# Reshaping a minibinder against a Pseudomonas thioesterase

Let us begin with a histidine. It sat on a strand of our target, a Pseudomonas thioesterase, beside a helix rich in hydrophobic side chains, and a 68-residue minibinder was modelled across both. Every structure and change in binding you will hear about was predicted, and none was measured.

The target sequence: MRACSGGGGGSVNLLVRLFWLALRVWCGAPRDVHAVSRLHFRVWPHDLGWRDHLPNYRFMSFFELGRFDFWHASRLPFRRLYRTRLIAAQDVVYLRPIPPLARFSCSTRLLGWDEKYCYFAHEVRCGETLMAVGLVKEVFLRGGRVVSPPQVLQLPAQNVPVMQQWQRLQDELKTLC

The starting binder: DDDDDDEYDELRLMRFRDPQGRPIGVAVLRDPDHPGMYNVFTVRGNDVYIDLMTRRELRRLLRRLANQ

The predicted pose of the binder on its target:
Amino acid sequence: MRACSGGGGGSVNLLVRLFWLALRVWCGAPRDVHAVSRLHFRVWPHDLGWRDHLPNYRFMSFFELGRFDFWHASRLPFRRLYRTRLIAAQDVVYLRPIPPLARFSCSTRLLGWDEKYCYFAHEVRCGETLMAVGLVKEVFLRGGRVVSPPQVLQLPAQNVPVMQQWQRLQDELKTLC
Amino acid sequence: DDDDDDEYDELRLMRFRDPQGRPIGVAVLRDPDHPGMYNVFTVRGNDVYIDLMTRRELRRLLRRLANQ
Repeated sequence: MRACSGGGGGSVNLLVRLFWLALRVWCGAPRDVHAVSRLHFRVWPHDLGWRDHLPNYRFMSFFELGRFDFWHASRLPFRRLYRTRLIAAQDVVYLRPIPPLARFSCSTRLLGWDEKYCYFAHEVRCGETLMAVGLVKEVFLRGGRVVSPPQVLQLPAQNVPVMQQWQRLQDELKTLC
Repeated sequence: DDDDDDEYDELRLMRFRDPQGRPIGVAVLRDPDHPGMYNVFTVRGNDVYIDLMTRRELRRLLRRLANQ
């Protein structure tokens, strides 16, 4: 009779994400891979944990929501071409703390892709002020095997300098171990 | 509490239009973890707004959207 909410205490669950997609399709235009996804949030008390500002670990969740919105607004037939997306690496620069009750936006855009990864930039802003920047690379999987982004996107690889610079840093980090 | 059942105990989807005729989508679901609060998702073009509102704030929003 009364529906149980799919929403748990901390993060947006799968069911809510599916309704989000339906609402987006119902009321938004389809977007290509070059469009920017923009989400708007407020810092709520339950987001703070034991701190007086938005905790750093929460940014990863907002980035994930941004990529969720990005991919679903593109309306690619993702279930036919791949089953899952995994984060292969992410990096965040935290510039300013976001105080309680502040409104902020998370912008997500696809910077480029090579034969293995898609690279995203995330920008977190309060108004015009940049609060954090994220860089994330994802891999597509089907049946436990990597599916290349040019195959999924049906577009040739698009490289930008940061992709190679970031890969070099990761290679150097591995030599430090 | 006046009402044992809340209309937002199930997800409600609503569609409005701005003054230029562009669609605005709103989804509302009562938050079981925060009594008296409602999860509100609003889609305007490329922007998605994710909010947690009191019933009063929600009524104000919906009235504003209905009167555009």

That histidine was the target's H40. The binder's fourth strand paired with it, while the rest of the sheet covered the helix from V16 to C27. Each trial mutated the best design so far, which we will call the reference.

## D to M at position 4, V to I at position 26

Our first two mutations left computed binding about level. Binder position 4 made no lasting contact either way, and position 26 only grazed the target's L23, so the reference stood.

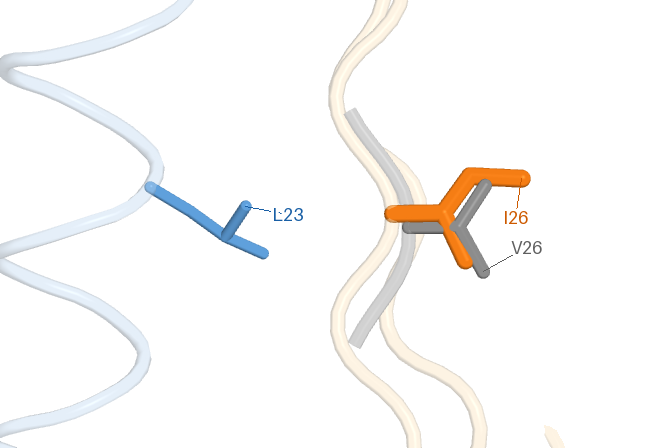
V to I at position 26 beside the target's L23, with the old side chain gray, the new one orange and the target blue. Only one of the repeated predictions is pictured each time, with dashes for its possible hydrogen bonds; the text goes by what most predictions agree on, which may be fewer bonds.

## Y to L at position 49

Leucine here ranked far worse. The binder's tyrosine had rested on the target's H40, and without it no reliable complex emerged. Perhaps that histidine needed a flat ring against it.

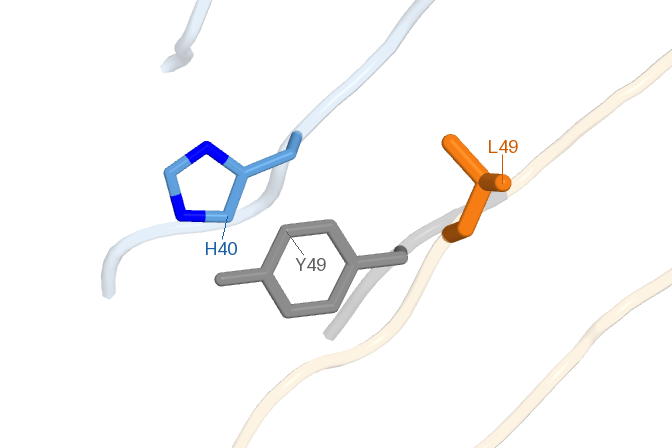
Y to L at position 49, with the target's H40.

## H to F at position 34, Y to W at position 49, I to F at position 50

The calculation favored these three mutations, and they entered the reference. The binder's W49 stayed on H40, while its F50 kept the target's W20, L39 and F41 and added M1. Its F34 kept H46 and reached R2, which also formed a salt bridge with binder D33. Larger rings may have covered more surface, but we cannot divide the credit.

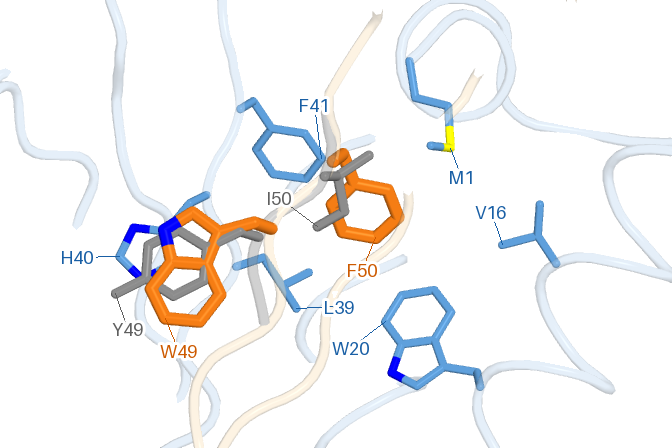
I to F at position 50 and Y to W at position 49, with target residues including W20, L39, H40 and F41.

## F to I at position 41

Computed binding went up with isoleucine, which was carried forward. In the reference, this third-strand phenylalanine had leaned on the target's F19; isoleucine met L23 instead. A compact, branched side chain plausibly fitted the helix more easily.

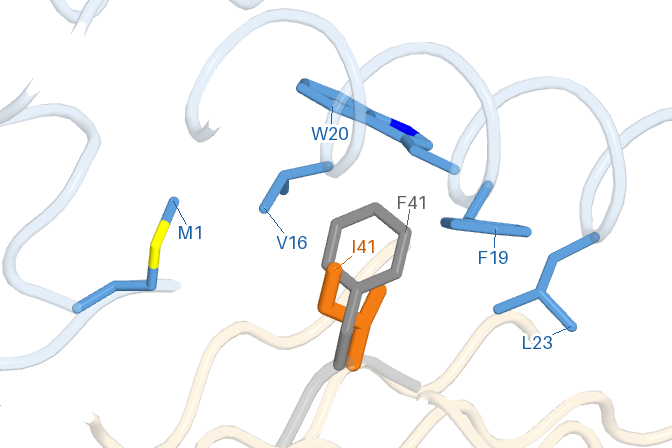
F to I at position 41, with target residues including F19, W20 and L23.

## F to K at position 50

Lysine was expected to reduce affinity. It retained backbone pairing with the target's H40 and contact with F41, but lost M1, W20 and L39. A charged tip probably suited that greasy patch poorly.

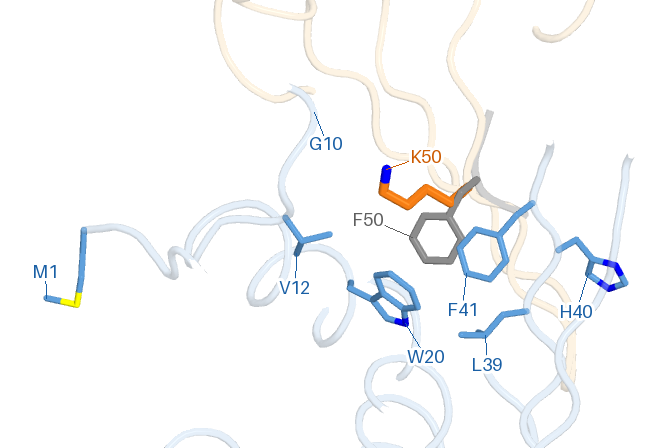
F to K at position 50, with target residues including W20, L39, H40 and F41.

## L to V at position 11, I to F at position 24, F to S at position 50

This combination ranked worse. Binder position 11 still met the target's F19, and position 24 still only brushed C27. Notice that serine lost the same three contacts as lysine had, making it our likeliest suspect, although a contact with C27 and the salt bridge to R2 also disappeared.

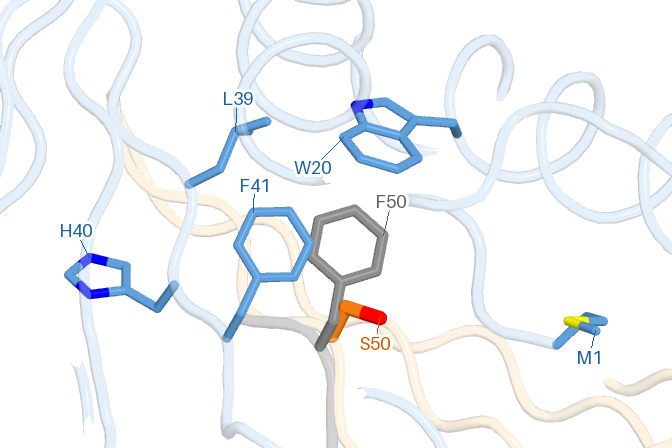
F to S at position 50, with the target's M1, W20, L39, H40 and F41.

## L to P at position 11, N to Q at position 46

These two loop mutations were expected to enhance affinity and gave us a new reference. Proline stayed on the target's F19. Glutamine kept hydrogen bonds to R24 and R31 but gave up backbone pairing with R38. Elsewhere, binder L13 gained F19, and binder I41 gained V16 and W20. Closer seating on the helix might explain the gain, though neither mutation was tested alone.

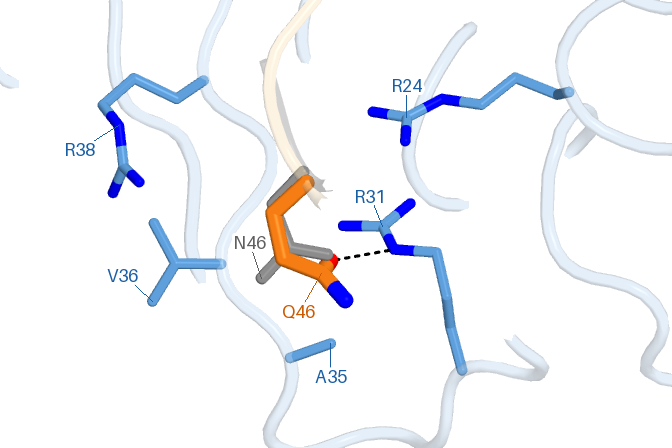
N to Q at position 46, with target residues including R24, R31 and R38.

## D to P at position 47

Computed binding fell sharply with proline. The binder's aspartate had lain against the target's R38 and H40, forming a salt bridge with the first and a hydrogen bond with the second. Proline hardly reached either, and its ring may also have strained the strand.

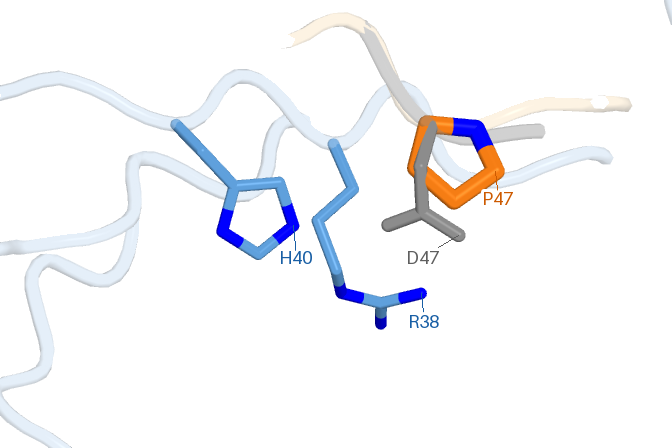
D to P at position 47, with the target's R38 and H40.

## L to Q at position 29, Q to N at position 46, W to Y at position 49

The calculation disfavored this trio. Tyrosine still met the target's H40, but the binder shifted, and asparagine lost the bonds to R24 and R31. Polar glutamine gave up leucine's packing on the target's L15 and F19. Since earlier references had carried both N46 and Y49, position 29 seemed the more likely cause.

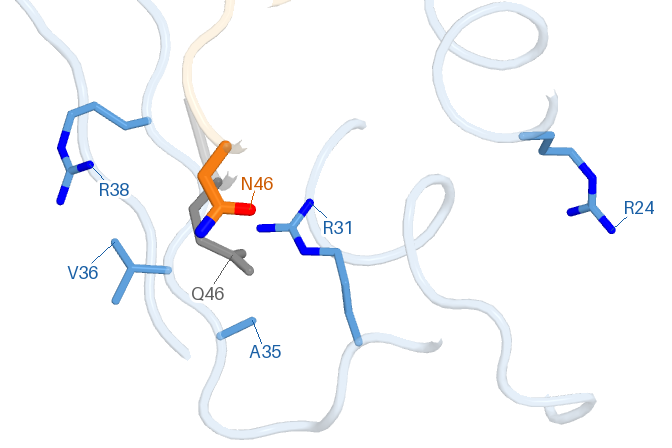
Q to N at position 46, with target residues including R24, R31 and R38.

## P to L at position 23, F to Q at position 50

Together these were expected to hurt. Leucine met the target's C27 just as proline had, whereas glutamine lost V16, W20 and L39. Once again, a polar residue at binder position 50 kept the backbone pairing but apparently could not replace the hydrophobic packing.

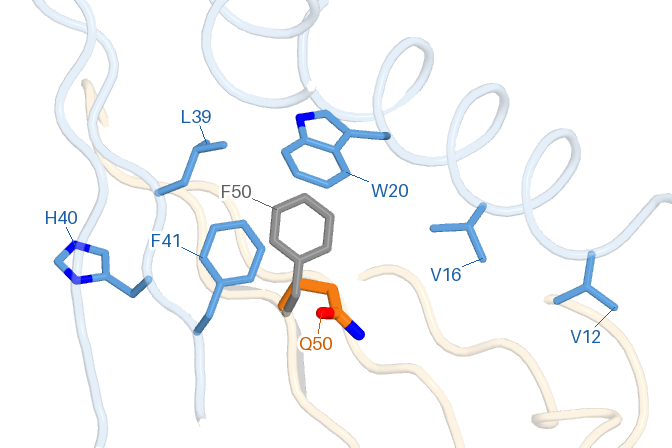
F to Q at position 50, with target residues including V16, W20, L39 and F41.

## D to G at position 47

Glycine ranked worse. Both aspartate's salt bridge to the target's R38 and its hydrogen bond to H40 vanished. Having now seen a flexible and a rigid replacement, we could infer that the carboxylate itself mattered.

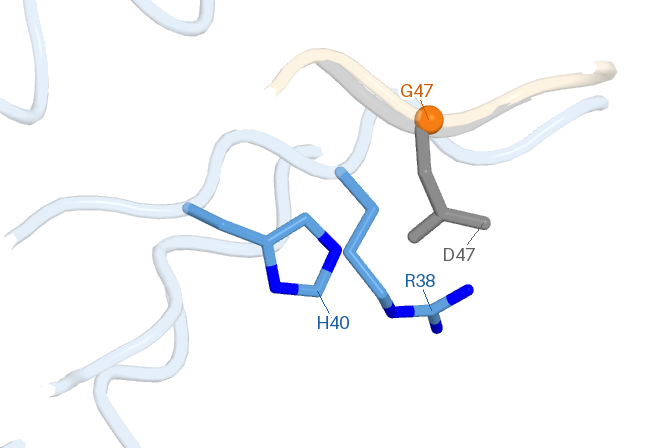
D to G at position 47, with the target's R38 and H40.

## D to A at position 51, L to I at position 52

With this pair, computed binding went down. Isoleucine preserved leucine's contact with the target's W44, but alanine could not keep the salt bridge to R103. The missing charge was the simpler explanation, though it was not isolated.

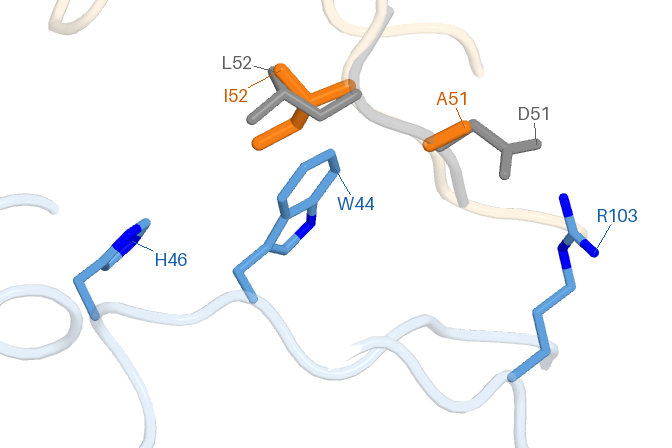
D to A at position 51 and L to I at position 52, with the target's W44, H46 and R103.

## R to K at position 15, P to I at position 32, D to L at position 47

The calculation strongly disfavored these mutations and found no dependable placement for the binder. Its R15 had lain on the target's W26 and C27, while its P32 had no regular partner. Losing D47 again probably contributed, but we had no trustworthy new contacts to inspect.

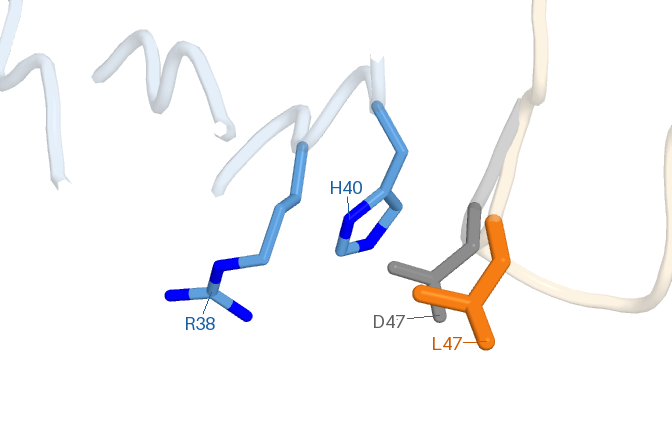
D to L at position 47, with the target's R38 and H40.

## G to D at position 25

Aspartate was expected to reduce affinity greatly. This second-strand glycine had only skimmed the target's L23 and C27. Yet aspartate made no stable contact, binder L13 lost the target's F19 and L23, and binder R15 lost C27. Presumably, having no side chain here let the sheet lie close to the helix.

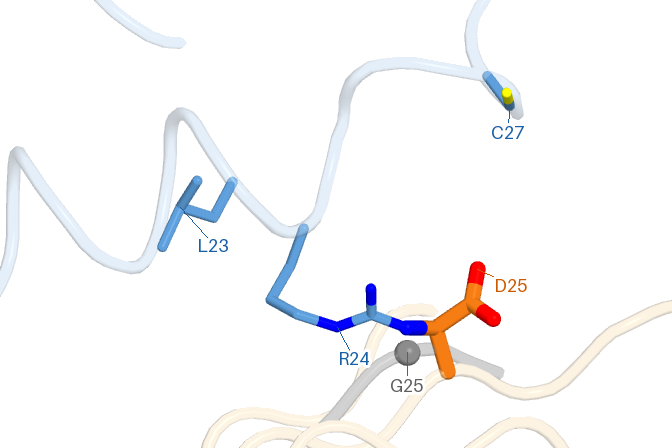
G to D at position 25, with the target's L23, R24 and C27.

## F to H at position 34

Restoring histidine ranked about the same, so phenylalanine stayed. Both rings rested on the target's H46, and histidine added a hydrogen bond to no evident benefit. This suggested that the earlier triple mutation owed more to positions 49 and 50.

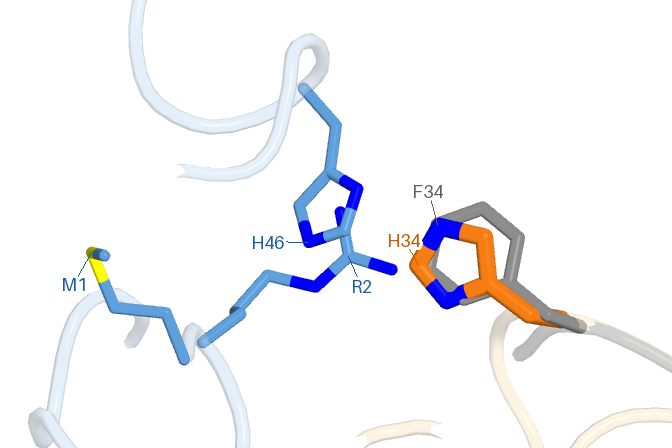
F to H at position 34, with the target's M1, R2 and H46.

## R to M at position 15, L to I at position 29

Computed binding scarcely moved, and the reference stood. Methionine covered the target's W26 and C27 as arginine had, suggesting that a long chain mattered more than charge. Isoleucine kept the target's L15 and F19 and added V16.

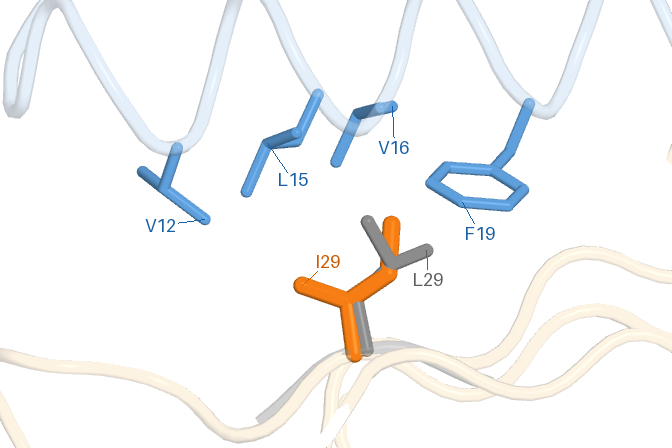
L to I at position 29, with the target's V12, L15, V16 and F19.

## What this target wanted

The best design overall carried P11, F34, I41, Q46, W49 and F50. It ranked far better than the start, with a confidently predicted interface.

Its sequence: DDDDDDEYDEPRLMRFRDPQGRPIGVAVLRDPDFPGMYNVITVRGQDVWFDLMTRRELRRLLRRLANQ

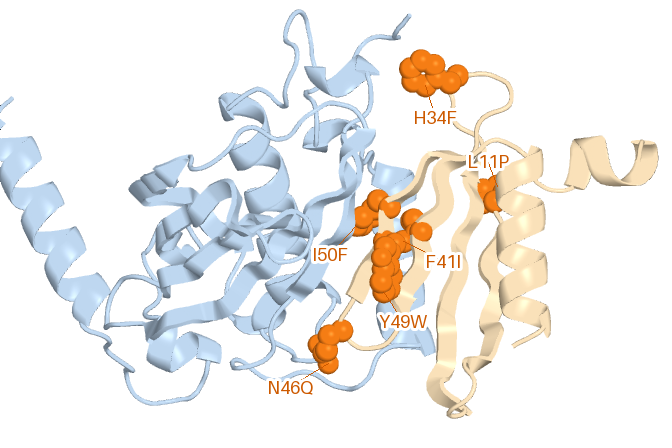
The final complex, with the target pale blue, the binder pale orange and side chains that differ from the start as orange spheres.

So what should you take home? The predictions favored a binder strand paired with the target's R38 and H40. Along it, they favored aspartate at 47 for those two residues, an aromatic ring at 49 against H40, and a large hydrophobic side chain at 50 against W20, L39 and F41. Less certainly, they favored aspartate at 51 for R103.

Over the target's helix, they favored isoleucine over phenylalanine at binder position 41, glycine at 25 and probably a hydrophobic residue at 29. Proline at 11 and glutamine at 46 were supported only as a pair, while positions 15 and 34 each accepted an alternative.

The calculation warned against polar residues at 50, leucine at 49, losing the carboxylate at 47, and putting one at 25, where the binder seemed to need no side chain at all.